How does a small protein grip a surface that is both greasy and acidic? Ribosome maturation factor RimM from Clostridia poses this problem, with nonpolar patches lying among aspartates and glutamates that need water or a polar partner. Every structure and binding effect described here is predicted by computation, not measured.

The target sequence: MIKDFLELGEICGTHGVRGELRVNPWCDSPEFMTKFKTLYYDGNGSCAVRVLSARPHGNIVLMKLEGVDSVEKAQSLRGRMLYIRRRDAHLPEGSWFIAELIGCEVYDADDPSKKWGTLTDVSVTGANDVWHITNDSGEYLIPAIPDVVVETDVGANRIVIRPLKGIFDDED

The starting design, a 71-residue minibinder: MRRRRRRRLITRLPPFPSAPLAYARAEVVYRRRRGQDLDRPLARVERMLERYPDDPDVRRYAARLRAAAAR

Structure prediction before any mutation:
């Protein structure tokens, strides 16, 4: 399901005396967080803020936000969630926000009347991810590769898969 | 209200992974989440290594899985 705003990270502290913020990213790549010129203090776009600078610092991002120019102002923001507007994010083809995949209905590529279930989770492995499909009978895990995931349309809440059998598996 | 933290924001389809290797990875995820042993996915990767001894992805993943299973 398409979302207009996505949770990006949480302000977890301050850095220095000039209002720089420590931000805990909700993604595995702090570098992704550094690419945005505008962030939001809310999930509906009411409270935009310009990003003056952002840089990775270990597992967090150090960030200067417009209007946050003192340690007192920075401290007052601890615990705040920062959001991105979905249209500001530029994903390459074949990439999706996990939050938008959750809830998509999953159908079989070869039998259009067959529904495998609903996508409920994504596990990250460092190479190919694993998508979790849940129905009343349990959970089915598929590798997120083009041979298996034939179509993904988050706008239509629809995923089409072709699970592969036994290419190397002559036992079980 | 407790907020679940997301570690990954984006997922993607990589352009060329071997399907049998990708399924072995999915089985490892399934078994680890359920506390099951990794004997079957390890055996599958070992057979892949016997059939494709020069494939660098198979060699790299077999080494990782052997190390993980030894712990």
């Amino acid at each position: 399901m398409i979302k207009d705003f996505l949770e990006l990270g949480e302000i977890c502290g301050t850095h220095g005396v000039r209002g720089e913020l420590r931000v805990n990213p909700w993604c595995d790549s702090p570098e992704f967080m550094t690419k945005f010129k505008t962030l939001y203090y809310d999930g509906n776009g009411s409270c935009a803020v310009r990003v003056l600078s952002a840089r990775p610092h270990g597992n967090i991002v150090l960030m200067k936000l417009e209007g946050v120019d003192s340690v007192e102002k920075a401290q007052s923001l601890r615990g705040r969630m920062l959001y991105i507007r979905r249209r500001d994010a530029h994903l390459p083809e074949g990439s999706w926000f996990i939050a938008e995949l959750i809830g998509c209905e999953v159908y079989d590529a070869d039998d259009p009347s067959k529904k495998w279930g609903t996508l409920t989770d994504v596990s990250v492995t460092g190479a190919n991810d694993v998508w979790h499909i849940t129905n009343d009978s349990g959970e089915y895990l598929i590798p997120a590769i083009p041979d298996v995931v034939v179509e993904t349309d988050v706008g239509a809440n629809r995923i089409v898969i072709r699970p592969l059998k036994g290419i190397f598996d002559d036992e079980d | 209200m407790r907020r679940r933290r997301r570690r990954r924001l984006i997922t993607r389809l990589p352009p060329f992974p071997s399907a049998p290797l990708a399924y072995a990875r999915a089985e490892v995820v399934y078994r680890r989440r359920r506390g099951q042993d990794l004997d079957r996915p390890l055996a599958r990767v070992e057979r892949m290594l016997e059939r494709y001894p020069d494939d660098p992805d198979v060699r790299r993943y077999a080494a990782r899985l052997r190390a993980a299973a030894a712990r």

The binder meets RimM with an arginine-rich loop, a short strand and a helical body. Each variant is built on the best design so far, called the reference, and compared with it.

Does predicted binding get worse or better with R8→G, which removes a binder loop arginine that touches the target's V124 and forms a salt bridge with its D28? Most likely neither, and the starting design remains the reference. Glycine only grazes target residues W26, I98 and V124. New contacts from the binder's Y30 and R33 may offset the lost bridge.

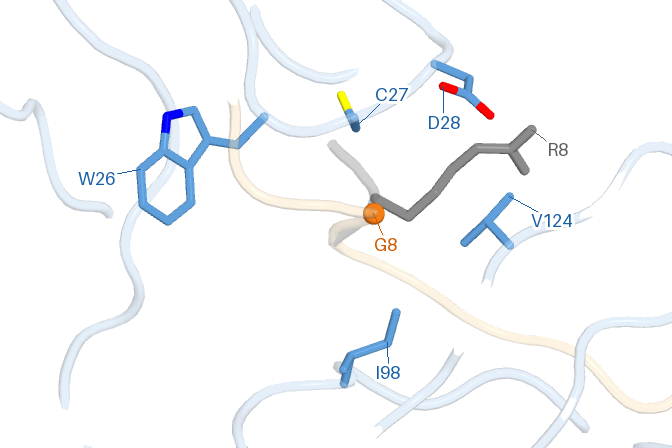
R8→G near target residues W26, D28 and V124, with the old side chain gray, the new one orange and the target's residues blue. Dashes in these pictures mark polar contacts in a single prediction; some don't hold up in repeat predictions, and the text doesn't count them.

Assume R7→Q, Y23→Q and R40→P are introduced together. The binder's R7 brushes the target and R40 has no steady contact, while Y23, in the first helix, lies against target residues P143, V148 and L164 and hydrogen-bonds to the L164 backbone. Is binding predicted to drop? Yes, and no reliable pose emerges. Losing the ring or putting proline in the second helix could each be responsible.

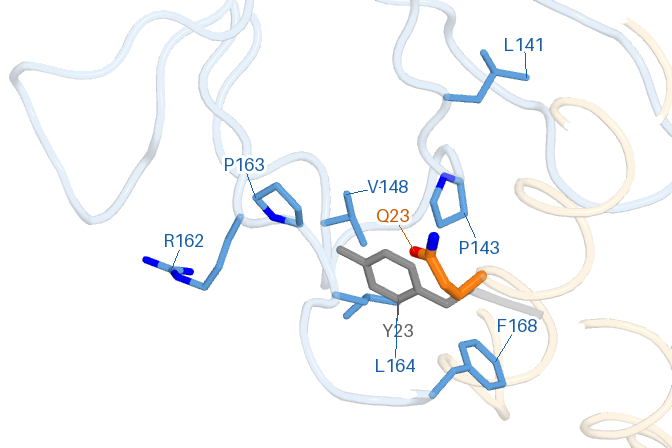
Y23→Q among target residues P143, V148, L164 and F168.

Does combining R8→E, I10→L and P20→D cost us anything? Binder R8 pairs with the target's D28, I10 in the strand nestles against its F32, L91 and F97, and P20 in the first helix meets its I167. Yes, predicted binding falls. The complex cannot be modelled confidently, so the blame is hard to divide between added negative charge and a reshaped nonpolar side chain.

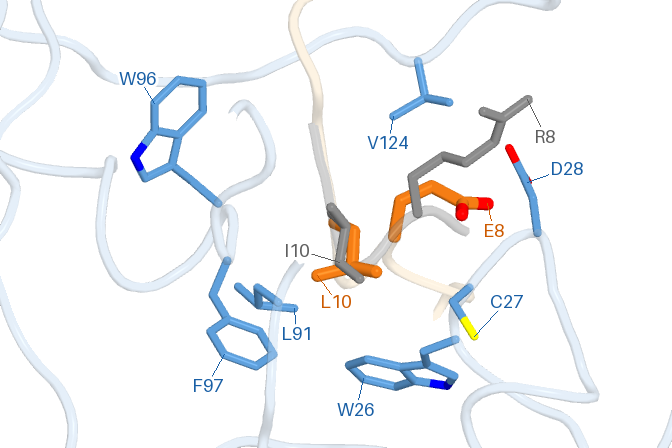
I10→L and R8→E with target residues D28, L91, F97 and V124.

Is modelled binding worse or better with L13→Y, Y23→D and Y30→F? Just past the binder's strand, L13 sits among target residues W96, W131, A144, I145, P146 and V149, while Y23 covers the target's P143 patch and Y30 rests on its L141. Far worse, most likely, with no dependable pose. Crowding one nonpolar site and putting a charge in another are plausible causes, though neither is isolated.

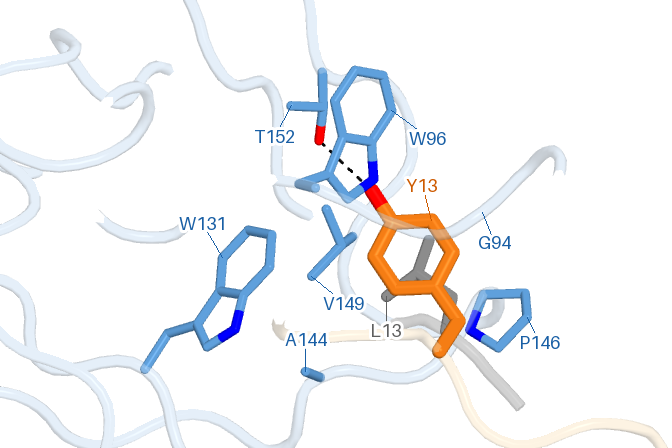
L13→Y amid target residues W96, W131, P146 and V149.

Suppose we make A22→G, deleting a methyl group in the binder's first helix that touches the target's P143 and I145. Is binding expected to drop? Yes, it is expected to weaken. There is no trustworthy pose to inspect, but glycine may both leave a gap and loosen the helix.

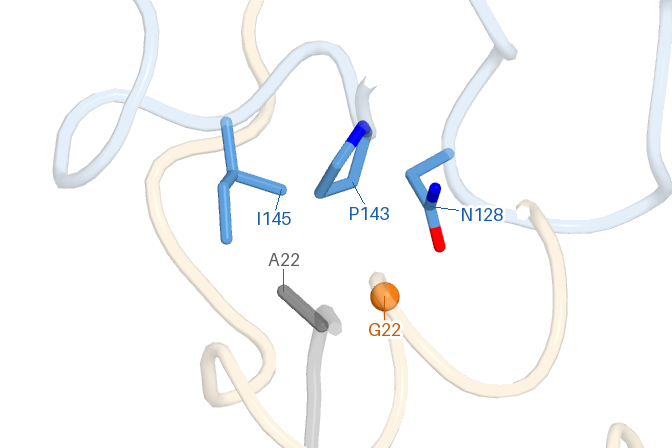
A22→G beside target residues N128, P143 and I145.

Is there a cost to A22→Y, which puts a large ring where that alanine meets the target's P143 and I145? Yes, computed binding declines, and the pose is again uncertain. With both glycine and tyrosine falling short, this spot seems to suit a small side chain.

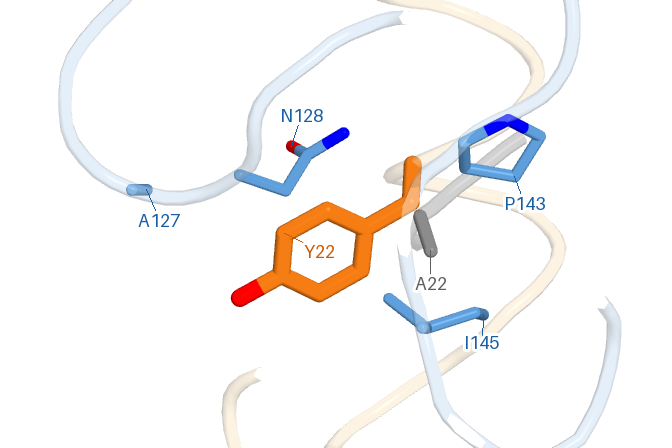
A22→Y beside target residues A127, N128, P143 and I145.

Which way does binding move with L13→G, which takes the binder's leucine out of the pocket around the target's W96 and V149? Sharply down, according to the prediction. No convincing pose is found. Glycine could in principle keep leucine's backbone hydrogen bond to the target's G94, so the loss probably reflects the missing nonpolar side chain.

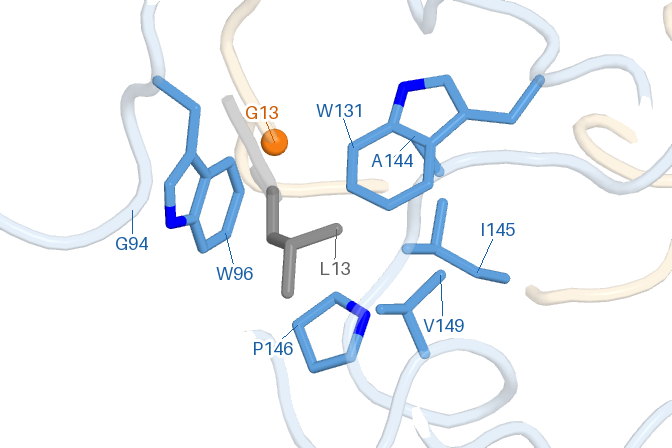
L13→G with target residues G94, W96, I145 and V149.

Assume R8→E is made alone, reversing the charge that faces the target's D28. Is binding predicted to drop? No, it is predicted to stay about level, and the reference is unchanged. Glutamate loses the salt bridge but still touches the target's V124. The bridge looks dispensable in this design, which points to I10→L, P20→D or the combination as the trouble in the earlier triple variant.

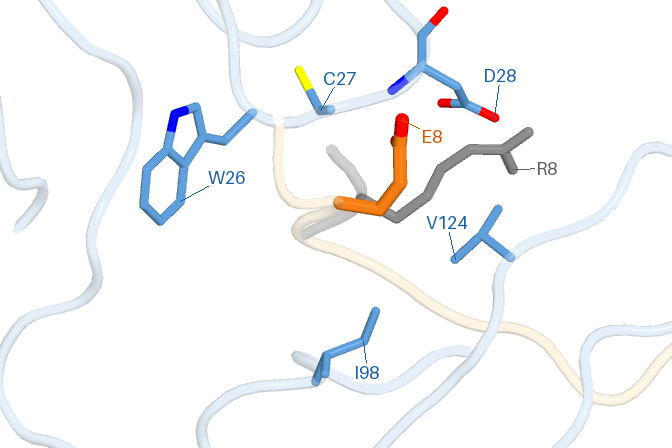
R8→E near target residues W26, D28 and V124.

Do R2→P, R4→Y and R33→K together cost us anything? In the binder's loop, R2 has no steady partner and R4 skims the target's W26, while R33, in the first helix, bridges to the target's D121 and leans on its H132. No, predicted binding improves, and this variant becomes the reference. The lysine lies against the target's T125, and neither new loop residue holds a contact. These contacts do not explain the gain, and no single mutation can claim it.

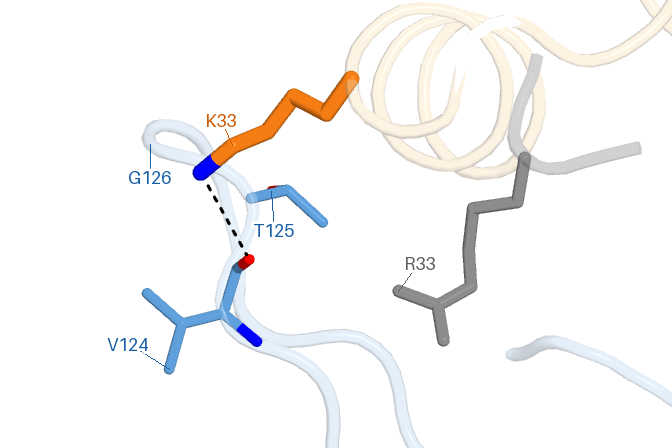
R33→K near target residues V124, T125 and G126, with the old binder laid onto the new pose.

Is this reference's predicted binding worse or better with R8→G? Here the arginine touches the target's V124 and bridges to both its D28 and D129. Worse, most likely. Glycine keeps only glancing contact with the target's W26 and I98. The same mutation was neutral earlier, so the arginine may matter more once it reaches a second acid.

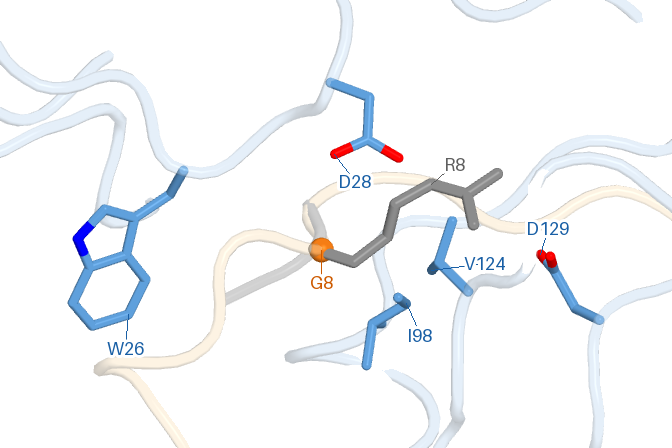
R8→G with target residues D28, V124 and D129.

Suppose R6→A removes the binder loop arginine that hydrogen-bonds to the target's N24. Is binding predicted to fall? Yes, steeply. Alanine finds no steady partner, and distant contacts shift, with the binder's F16, E27 and K33 each losing one. The arginine may help set how the whole binder sits, since one hydrogen bond seems too little to explain so much.

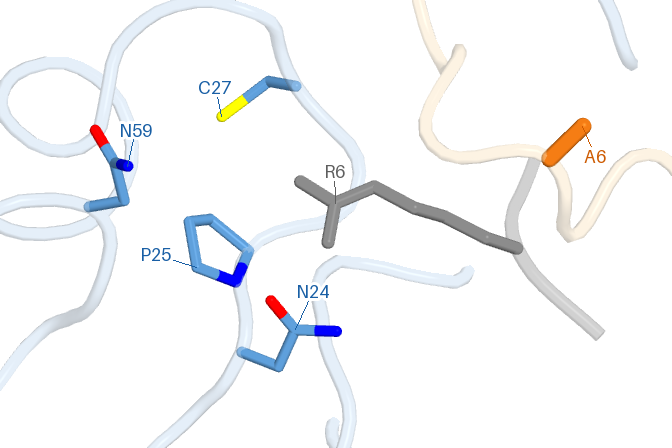
R6→A near target residues N24, P25, C27 and N59.

Do we pay anything for R3→S, at a binder loop position that only brushes the target's E10? Yes, modelled binding weakens. Serine makes no lasting contact, and the binder's helices trade some contacts for others. Less positive charge near an acidic target could be the cause, but the contacts offer no clear explanation.

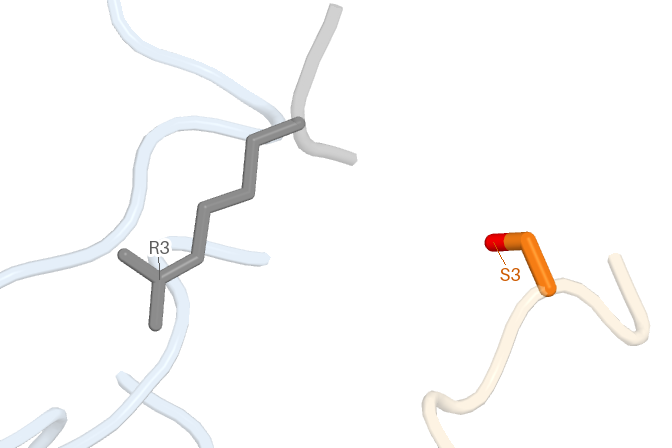
R3→S, with the old binder laid onto the new pose and no target residue near enough to draw.

Does computed binding get worse or better with L13→M, which offers the target's W96 pocket a different nonpolar side chain? Much worse, most likely. Methionine keeps the backbone bond to the target's G94 and most of leucine's neighbours, but misses its W131. The binder's T11 also loses its hydrogen bond to that tryptophan, and R12 leaves the target's S95. Leucine's branched shape may help seat the adjoining strand in a way that flexible methionine cannot.

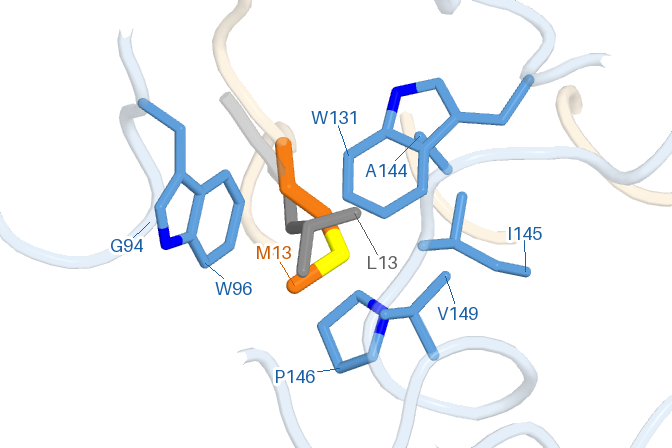
L13→M among target residues G94, W96, W131 and V149.

Assume P17→A is introduced in the loop before the binder's first helix, where proline has no steady target contact. Is binding predicted to drop? No, it is predicted to rise substantially, and the variant becomes the reference. Alanine settles against the target's I145, while binder P14 gains the target's N128 and I145, and binder P20 gains its F168. Releasing proline's backbone constraint probably lets the loop fit more closely. Some contacts go, including that of binder L13 with the target's W131, so that contact alone is unlikely to explain the methionine result.

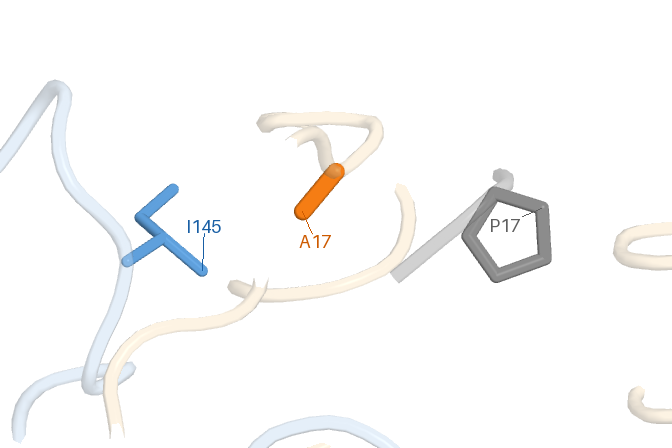
P17→A beside target residue I145, with the old binder laid onto the new pose.

Does Y23→F cost us anything? This binder tyrosine now touches target residues P143, V148, L164, I167 and F168, and hydrogen-bonds to the L164 backbone. Yes, some binding is predicted to be lost. Phenylalanine keeps those nonpolar contacts but cannot make the hydrogen bond, and the binder's R44 and R47 lose their salt bridges to the target's D170. The hydroxyl probably helps hold the target's tail in place.

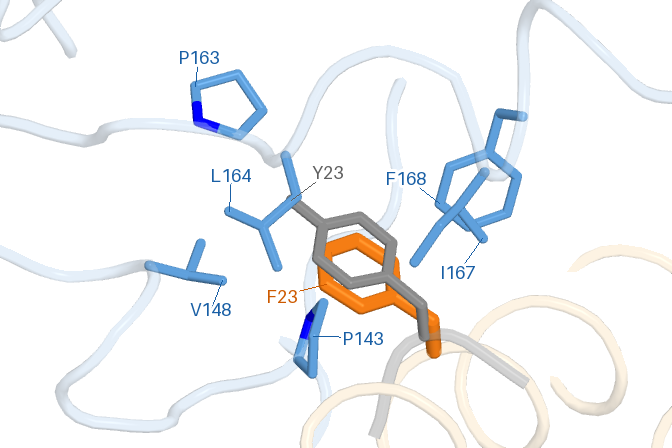
Y23→F among target residues P143, L164, I167 and F168.

Is predicted binding worse or better with A19→I, Y61→F and L65→V? In the binder's first helix, A19 lightly touches the target's I145 and L164, while the other two sit in the third helix without steady target contacts. Worse, most likely. Isoleucine reaches target residues D147, L164 and I167, but binder R47 loses the target's D170 and binder M48 loses its F168. Either the added bulk or altered packing within the binder could be responsible.

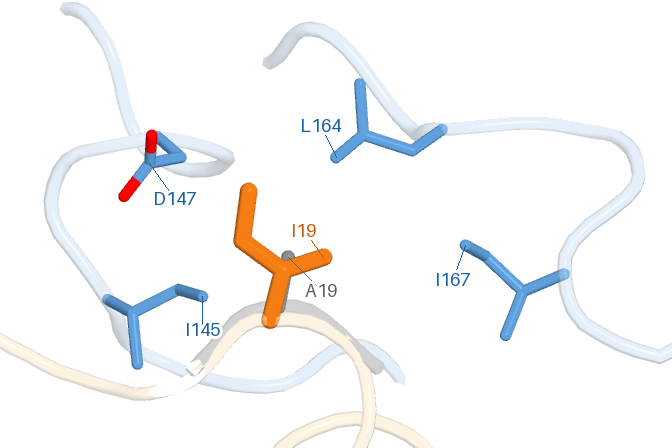
A19→I with target residues I145, D147, L164 and I167.

Suppose we combine R12→G, Y30→K and M48→I, at binder positions that rest on the target's S95, L141 and F168, respectively. Is binding expected to drop? Yes, it is expected to fall. All three replacements make only faint contact, and the binder's P14, P20 and R25 each lose an interaction. Thinner packing and a floppier strand are reasonable suspects, but their effects cannot be separated.

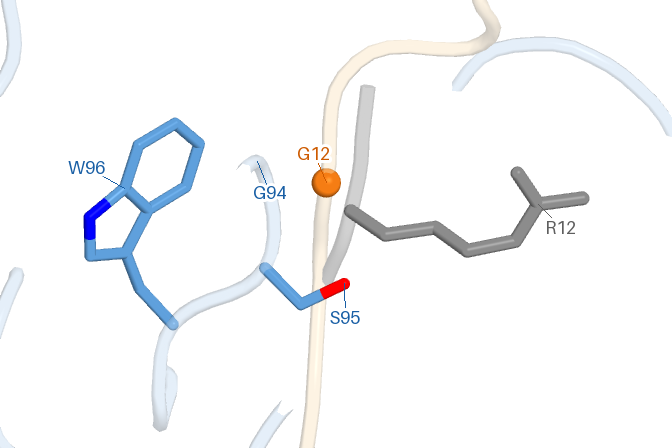
R12→G alongside target residues G94, S95 and W96.

Is there a price for making R3→S, R8→G and A19→I together? In this reference, R3 has no steady contact, R8 meets the target's D28 and V124, and A19 grazes its I145 and L164. No, predicted binding roughly holds, and the reference stays. Serine remains free, glycine gives up the salt bridge, and isoleucine contacts target residues D147, L164 and I167. New packing may balance the loss. Each mutation appeared earlier in a poorer variant, a reminder that effects depend on the surrounding sequence.

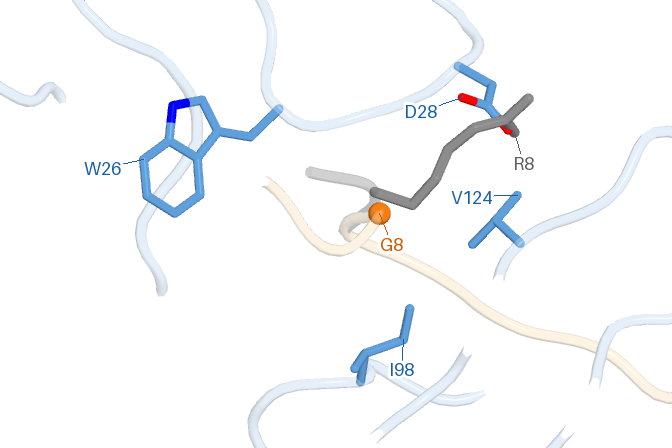
R8→G near target residues W26, D28, I98 and V124.

The best design overall carries R2→P, R4→Y, P17→A and R33→K. It is predicted to bind far better than the start, and its interface is modelled with confidence.

Its sequence: MPRYRRRRLITRLPPFASAPLAYARAEVVYRRKRGQDLDRPLARVERMLERYPDDPDVRRYAARLRAAAAR

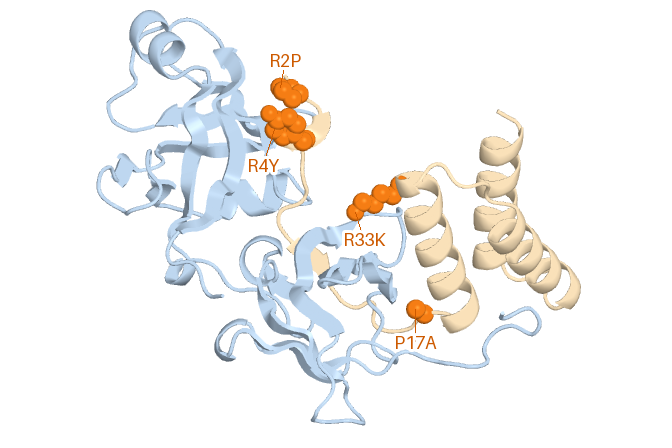
The final complex, with the target pale blue, the binder pale orange and side chains that differ from the start as orange spheres.

The predictions favor a binder with closely fitted nonpolar anchors. Binder residues L9, T11 and L13 make backbone hydrogen bonds along the target's G94 to I98 stretch, while L9 and I10 cover its F32 and F97. At binder position 13, leucine is strongly preferred to glycine or methionine. Alanine beats proline at 17 and both glycine and tyrosine at 22, and position 23 does best with tyrosine, hydroxyl included.

Around those anchors, the predictions favor polar and positively charged partners. The binder's R6 has the strongest support, while the value of R3 and R8 appears to vary with context. In the final model, binder K33 and R34 pair with the target's E139, and binder R40, R44 and R47 with its acidic tail, though none of these is tested alone. The changes to avoid are those that resize the side chains at binder positions 13 and 22 or remove the hydrogen bonds from 6 and 23, even when the swap looks conservative.